# Mutating a minibinder against a bacterial antidote protein

The target is a putative addiction module antidote protein from bacteria.

Target sequence: MTTHDDVAEHLRTPEEMAAYLEACLEEADGDAAFVAKALGDIARAKGMSQVARDAGLSRESLYKALSGERVPGFDTILRVTKALGLRLHAQAAAMAQPGSTPDTQDGSPHEHD

Starting binder: DLDEIERRLEKLVKKNGSRLGRIAYRLIRIVKREAEEGRIDSARIYFRYFIRLLRLYIREIKKQKQ

This is the structural model for those sequences.
Amino acid sequence: MTTHDDVAEHLRTPEEMAAYLEACLEEADGDAAFVAKALGDIARAKGMSQVARDAGLSRESLYKALSGERVPGFDTILRVTKALGLRLHAQAAAMAQPGSTPDTQDGSPHEHD
Amino acid sequence: DLDEIERRLEKLVKKNGSRLGRIAYRLIRIVKREAEEGRIDSARIYFRYFIRLLRLYIREIKKQKQ
Repeated sequence: MTTHDDVAEHLRTPEEMAAYLEACLEEADGDAAFVAKALGDIARAKGMSQVARDAGLSRESLYKALSGERVPGFDTILRVTKALGLRLHAQAAAMAQPGSTPDTQDGSPHEHD
Repeated sequence: DLDEIERRLEKLVKKNGSRLGRIAYRLIRIVKREAEEGRIDSARIYFRYFIRLLRLYIREIKKQKQ
């Protein structure tokens, strides 16, 4: 029952895998275990054995790191992301209108920068 | 209408906040962002995958009601 609706079965292209990861990154709000589980879904779609080899990890280490039950090291995240054929890049977050001033400590409603 | 889809999905996720539902909700919001920023090809990719995840989420909800 629990495995027949696996997200991995619905990840068919690199673009879909990237879309899924982006959505998970935005939903996680800093929860690394949540993101690790998303990477695990993608890794299952591509093949756990191949991803483990490409990331330089044993299959057991990859499974445990991406289970969502613990926080993997950032080096593990980088290795897995590369092994999945995904590239990470930084982009400025879209600015919310009320939070346009990044230098305030108290968030006062002032008009200056 | 993306705004109506988003509103309905938000209500569903408040009632059933499973992982699939939460991710689907973020996808529709990303679709809107990409479209607003003029990245229409990207918006189409996100939307196509959103529909697949939404179908999974609806099936998940139906199984829980059984």

All structures and binding effects described here are computed predictions, not measurements.

## Phenylalanine in place of Ile23, valine in place of Lys63

In the starting binder, the first baseline, Ile23 on helix 2 rests against target Tyr20, Cys24 and Phe34, while Lys63 on helix 3 pairs with target Asp5. What do these mutations do?

Result: The predicted effect is strongly negative, and the mutant cannot be placed reliably. The ring may crowd its pocket, though valine also gives up a charge pair.

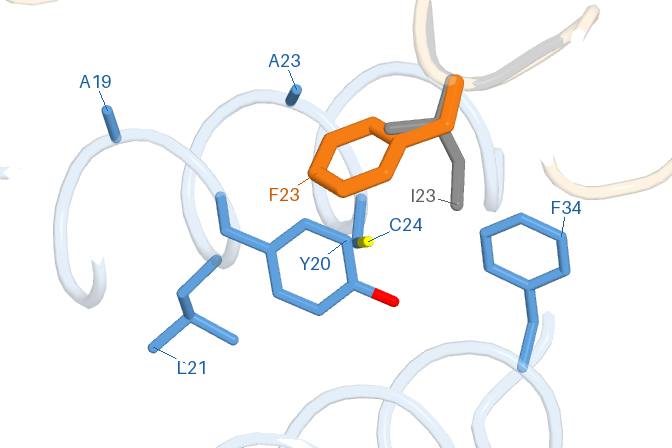
Phenylalanine in place of Ile23, overlaid on the earlier pose near target Tyr20, Cys24 and Phe34, with the old side chain gray, the new orange and the target blue. Dashes in these pictures mark polar contacts in a single prediction; a bond that most other predictions lack is treated as absent in the text.

## Glutamine in place of Arg39 and Arg48

Neither Arg39, in a binder loop, nor Arg48, on helix 3, steadily touches the target. Do their charges matter?

Result: Predicted binding is essentially unchanged, and the baseline stays. The glutamines also remain unengaged, although binder Tyr49 now meets target His10. These charges seem dispensable.

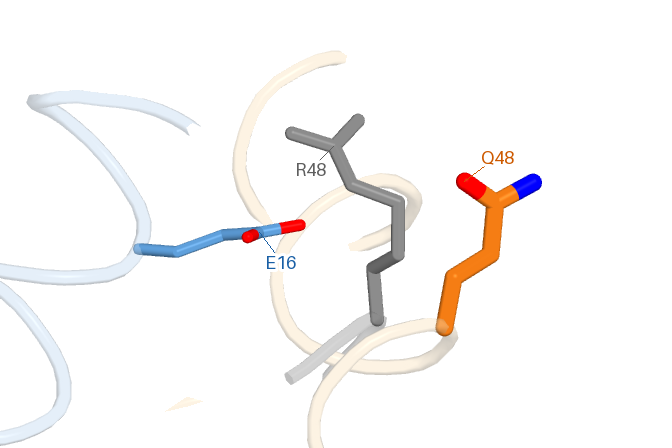
Glutamine in place of Arg48, with target Glu16.

## Isoleucine in place of Leu20, glutamate in place of Arg26

On helix 2, Leu20 grazes target Val7. Arg26 lies along target Ala23, Glu26 and Glu27, forming a salt bridge with the last. How does the mutant fare?

Result: It is expected to be a much weaker binder, with no dependable placement. Repulsion between the new glutamate and the acidic patch is the likeliest cause.

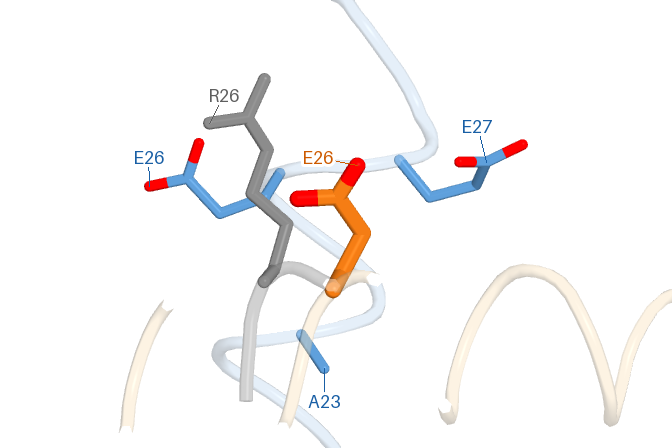
Glutamate in place of Arg26, with target Ala23, Glu26 and Glu27.

## Proline in place of Arg19, isoleucine in place of Leu27, alanine in place of Ser42

Arg19 hydrogen-bonds to the backbone of target Phe34 and lies against that residue and target Lys37. Leu27 touches target Ala23; Ser42 has no steady partner. What follows?

Result: The predicted effect is large and negative, leaving the binding mode uncertain. Proline cannot donate arginine's hydrogen bond and may disturb helix 2, but the other mutations could contribute.

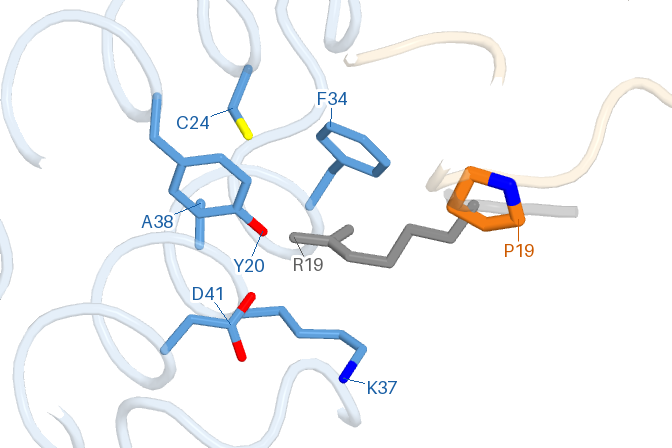
Proline in place of Arg19, with target Tyr20, Phe34 and Lys37.

## Valine in place of Ile23, alanine in place of Val31 and Arg44

Of these binder residues, only Ile23 steadily meets the target, at Tyr20, Cys24 and Phe34. What do smaller side chains bring?

Result: This mutant is expected to be a stronger binder and becomes the baseline. Val23 keeps the same partners, the alanines have none, and binder Arg33 loses its bridge to target Glu22. Valine may fit the hydrophobic pocket more comfortably, though the credit cannot be separated.

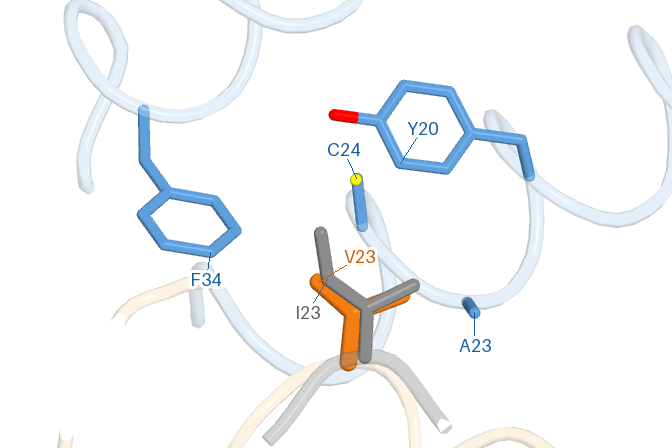
Valine in place of Ile23, with target Tyr20, Cys24 and Phe34.

## Isoleucine in place of Arg22, asparagine in place of Arg33, histidine in place of Tyr46

Arg22 and Arg33 form salt bridges with target Glu27 and Glu26, respectively. Tyr46, on helix 3, covers target Ala19 and Glu22. How do the replacements compare?

Result: A much weaker binder is expected. Ile22 still touches target Glu27 but cannot pair with its charge, Asn33 disengages, and His46 retains only target Ala19. The lost bridges probably account for much of this.

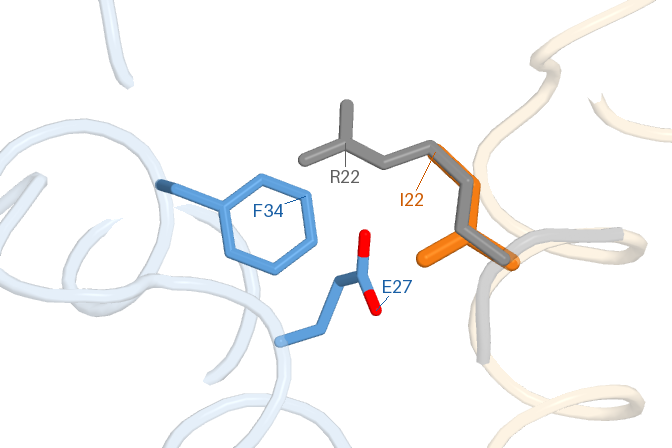
Isoleucine in place of Arg22, with target Glu27 and Phe34.

## Isoleucine in place of Val23, arginine in place of Ile30, alanine in place of Lys63

Val23 occupies the hydrophobic pocket, and Ile30 sits against target Glu22, Ala23 and Glu26. Lys63 has no steady partner in this baseline. What is the effect?

Result: The predicted effect is strongly negative. Ile23 misses target Phe34, Arg30 exchanges snug packing for a bridge to target Glu26, and Ala63 stays free. Poorer fit along helix 2 may outweigh the new bridge.

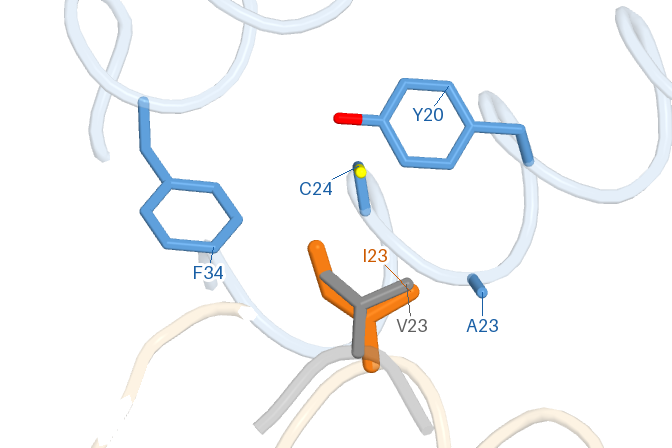
Isoleucine in place of Val23, with target Tyr20, Cys24 and Phe34.

## Asparagine in place of Arg22, leucine in place of Arg26

Both binder arginines lie against target Glu27 and pair with its charge. How do neutral residues perform here?

Result: The mutant is expected to be a far weaker binder. Asn22 hydrogen-bonds to target Glu27 and Leu26 preserves the packing, but the bridges vanish. Binder Arg19 trades its bond to target Phe34 for a bridge to target Asp31. Contact alone apparently cannot substitute for positive charge.

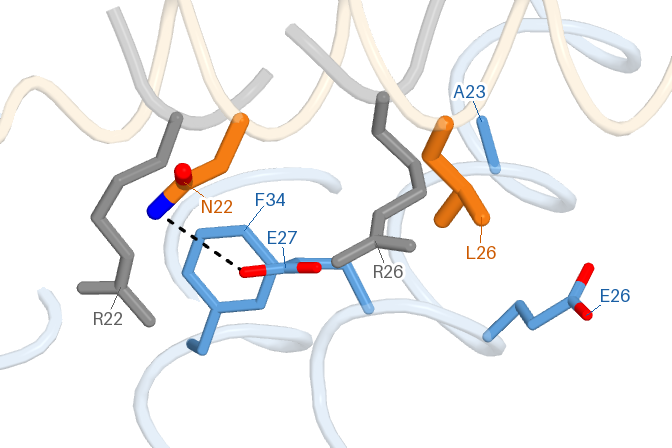
Leucine in place of Arg26 and asparagine in place of Arg22, with target Glu26 and Glu27.

## Alanine in place of Arg19, valine in place of Ile30

Arg19 here bonds to target Tyr20, Asp41 and the Phe34 backbone. Ile30 sits against target Glu22, Ala23 and Glu26. What happens when both shorten?

Result: The predicted effect is sharply negative, and no reliable complex emerges. Alanine suits helices, so the loss of arginine's bonds is a plausible cause, perhaps compounded by valine's shorter reach.

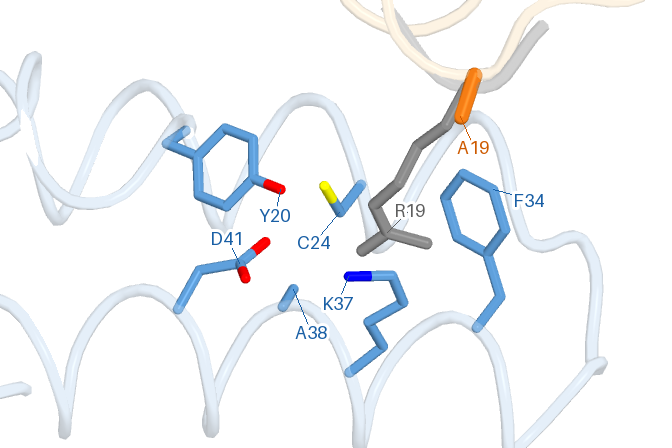
Alanine in place of Arg19, overlaid on the earlier pose near target Tyr20, Phe34 and Asp41.

## Glutamate in place of Arg26, methionine in place of Glu36, aspartate in place of Lys63

Arg26 bridges to target Glu27, whereas Glu36 and Lys63 have no lasting contacts. Which way does binding move?

Result: Expect a much weaker binder. Binder Glu26 keeps the packing but faces the like charge of target Glu26; Met36 and Asp63 remain free. Binder Arg19 turns toward target Glu27 and Asp31. Charge reversal again looks like the main cost.

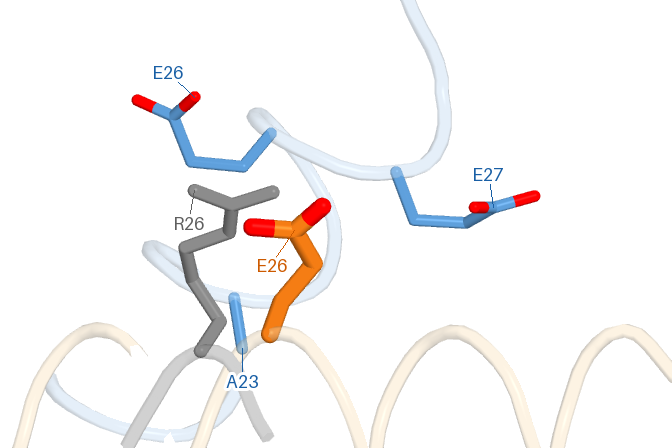
Glutamate in place of Arg26, with target Ala23, Glu26 and Glu27.

## Glutamine in place of Arg22, tyrosine in place of Leu27, proline in place of Tyr46

Arg22 pairs with target Glu27, Leu27 touches target Ala19 and Ala23, and Tyr46 covers target Ala19 and Glu22. How does this combination fare?

Result: Its predicted effect is heavily negative, with no trustworthy placement. A missing charge, a bulky ring against a flat surface and a proline within helix 3 could each be responsible.

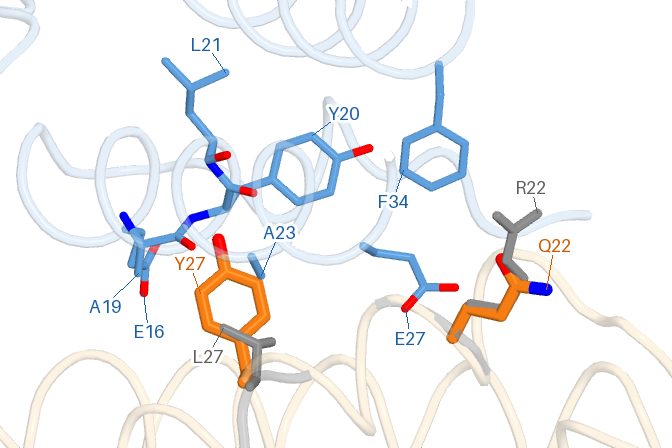
Tyrosine in place of Leu27 and glutamine in place of Arg22, overlaid on the earlier pose near target Ala19, Ala23 and Glu27.

## Arginine in place of Ile30, phenylalanine in place of Tyr49, alanine in place of Lys63

Ile30 meets target Glu22, Ala23 and Glu26, and Lys63 is free. Tyr49, on helix 3, nestles against target Leu11, Glu16 and Tyr20. What changes?

Result: The predicted effect is roughly neutral, so the baseline stays. The binder shifts: Arg30 bridges to target Glu22, Phe49 keeps tyrosine's partners, and Arg33 loses target Glu26. Gains and losses may cancel. Since Arg30 and Ala63 are tolerated here, their earlier setback probably depends on the accompanying residues.

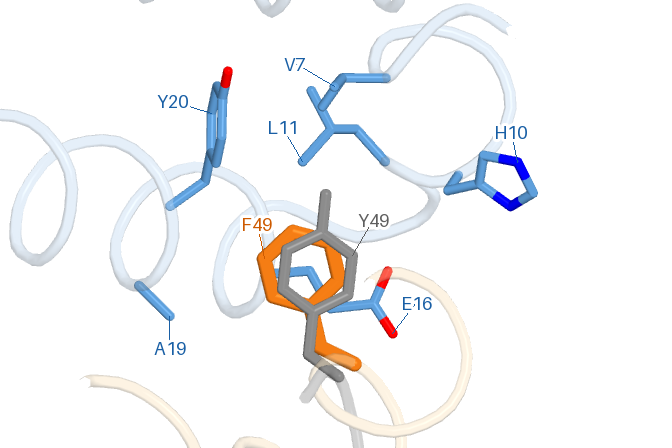
Phenylalanine in place of Tyr49, with target Leu11, Glu16 and Tyr20.

## Asparagine in place of Arg33, glutamine in place of Glu36

On helix 2, Arg33 pairs with target Glu26, while Glu36 has no steady partner. What does neutralizing both do?

Result: A weaker binder is expected. Neither amide engages the target, which suggests that the Arg33 bridge is worth keeping.

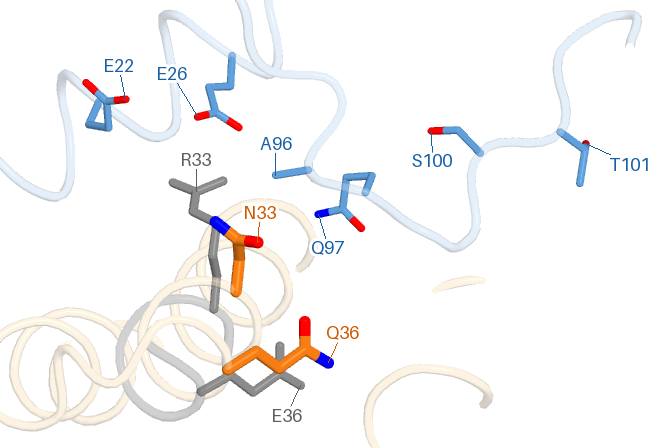
Asparagine in place of Arg33 and glutamine in place of Glu36, with target Glu22 and Glu26.

## Threonine in place of Arg29, phenylalanine in place of Tyr49

Arg29, on helix 2, makes no lasting contact. Tyr49 rests against target Leu11, Glu16 and Tyr20. How does this pair perform?

Result: The predicted effect is large and positive, making this mutant the baseline. Thr29 stays free and Phe49 keeps the same partners, so the contacts do not explain the gain. Removing a hydroxyl may make the ring easier to bury, but Thr29 could also contribute.

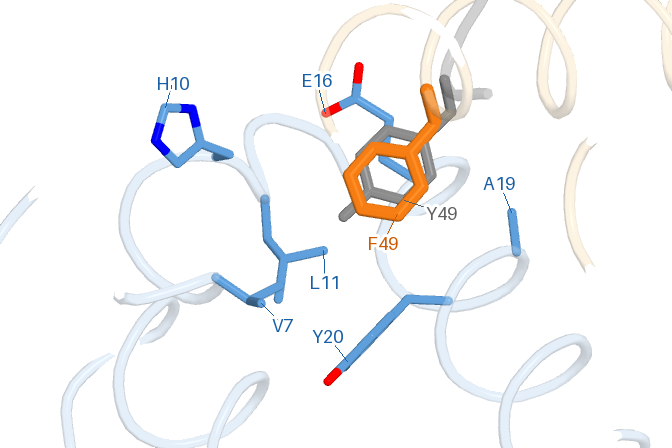
Phenylalanine in place of Tyr49, with target Leu11, Glu16 and Tyr20.

## Isoleucine in place of Leu27, alanine in place of Glu37

Leu27 touches target Ala23; Glu37, also on helix 2, has no steady partner. What is the outcome?

Result: The mutant is expected to be a much weaker binder. Ile27 additionally reaches target Ala19 and Ala37 stays free, but the binder shifts. Its Arg19 abandons hydrogen bonds with target Tyr20 and Phe34 for bridges to Glu27 and Asp31. Branching nearer the backbone may alter how the helix sits.

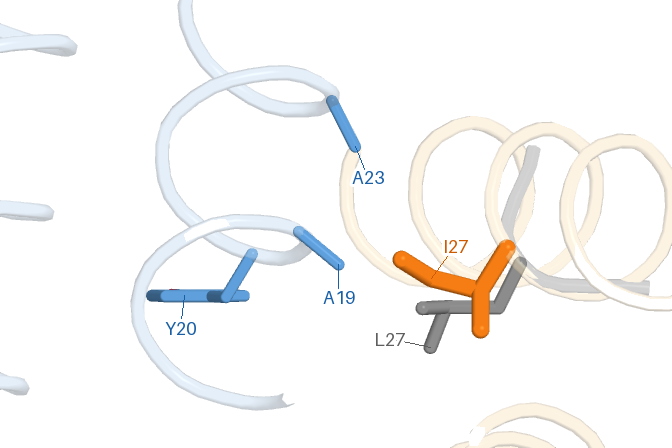
Isoleucine in place of Leu27, with the old binder overlaid on the new pose near target Ala19 and Ala23.

## Isoleucine in place of Leu27, leucine in place of Ile30

Both Leu27 and Ile30 touch target Ala23, and Ile30 also meets target Glu22 and Glu26. Are these isomers interchangeable?

Result: The predicted effect is negative. Ile27 again adds target Ala19, which Leu30 only brushes after losing isoleucine's partners. The binder shifts and its Arg19 loses the same hydrogen bonds, suggesting that shape matters beyond hydrophobicity.

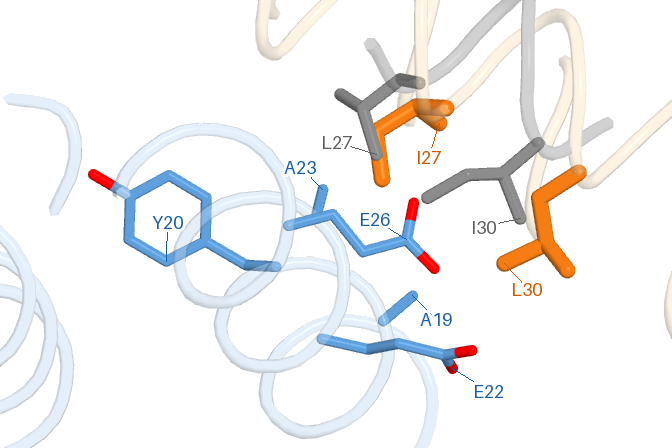
Isoleucine in place of Leu27 and leucine in place of Ile30, with target Ala19, Glu22, Ala23 and Glu26.

## Phenylalanine in place of Leu20, alanine in place of Lys63

Leu20 only skims target Val7, and Lys63 is unengaged. How does the mutant compare?

Result: It is expected to be a weaker binder. Phe20 settles against target Asp5 and Val7, while Ala63 stays free. The added contact does not explain the decline, though a ring may be a poor neighbour for aspartate.

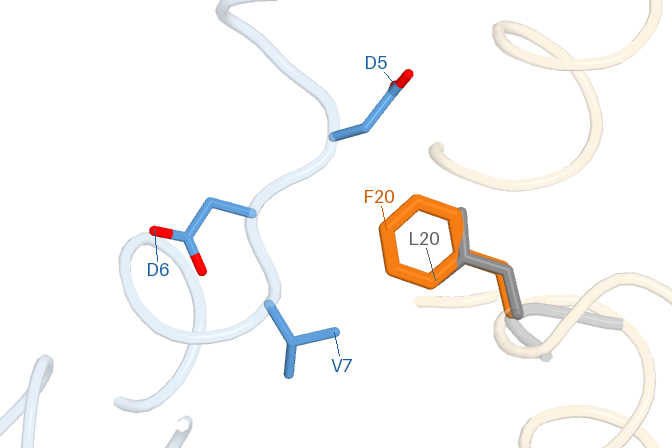
Phenylalanine in place of Leu20, with target Asp5 and Val7.

## Phenylalanine in place of Leu20, alanine in place of Glu36

Leu20 lightly contacts target Val7, and Glu36 has no steady partner. What does this pairing give?

Result: Here too the predicted effect is negative. Phe20 merely grazes target Asp5 and Val7, and Ala36 remains free. Shared by two weaker mutants, phenylalanine is the likely liability.

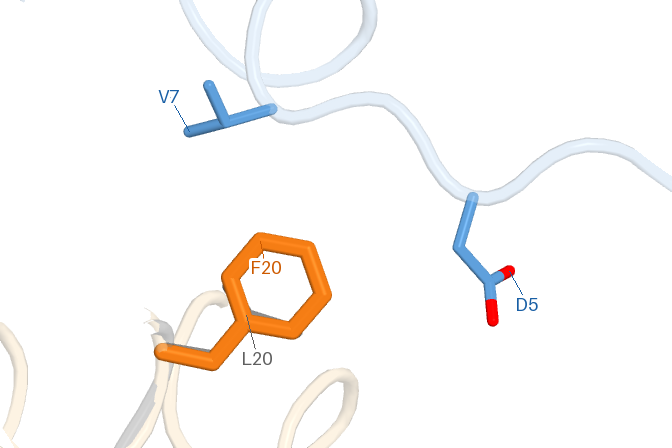
Phenylalanine in place of Leu20, with target Asp5 and Val7.

## Proline in place of Arg19, phenylalanine in place of Leu20, arginine in place of Ile45

Arg19 hydrogen-bonds to target Tyr20 and Phe34, Leu20 skims target Val7, and Ile45, on helix 3, touches target Glu15. What follows?

Result: A far weaker binder is expected, with its position unresolved. Every mutant lacking Arg19 behaves this way, which implicates that residue, although it is never changed alone.

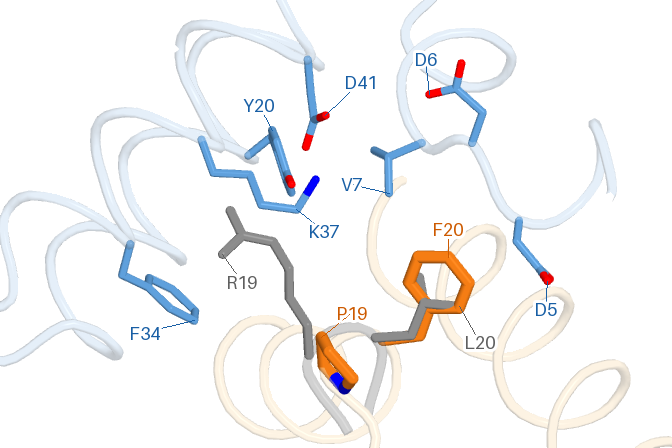
Proline in place of Arg19 and phenylalanine in place of Leu20, overlaid on the earlier pose near target Val7, Tyr20 and Phe34.

## What the predictions favor

The best design carries Val23, Thr29, Ala31, Ala44 and Phe49. It has a confidently modelled interface and is expected to be a much stronger binder than the start.

Final binder: DLDEIERRLEKLVKKNGSRLGRVAYRLITIAKREAEEGRIDSAAIYFRFFIRLLRLYIREIKKQKQ

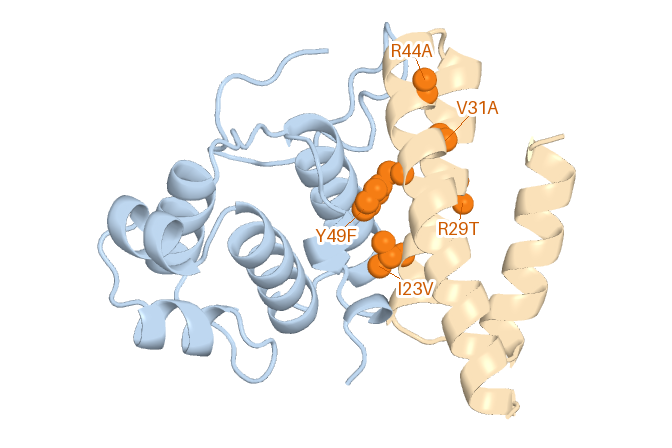
The final complex, with the target pale blue, the binder pale orange and side chains that differ from the start as orange spheres.

The predictions favor arginines at binder positions 22, 26 and 33, facing target Glu26 and Glu27, and at 19, hydrogen-bonding to target Tyr20 and the Phe34 backbone. Between them belong closely fitted hydrophobic residues: Val23 against target Tyr20, Cys24 and Phe34, with Leu27 and Ile30 over target Ala23.

On helix 3, the favored design sets Phe49 against target Leu11, Glu16 and Tyr20, and Tyr46 over target Ala19 and Glu22. Binder Arg52 pairs with target Glu16, though it is never varied.

Because mutations arrive in groups, individual preferences remain inferences. On the binder, the predictions discourage neutral or acidic replacements for the helix 2 interface arginines, rings at 20, 23 or 27, isoleucine at 27, and prolines in the contacting helices.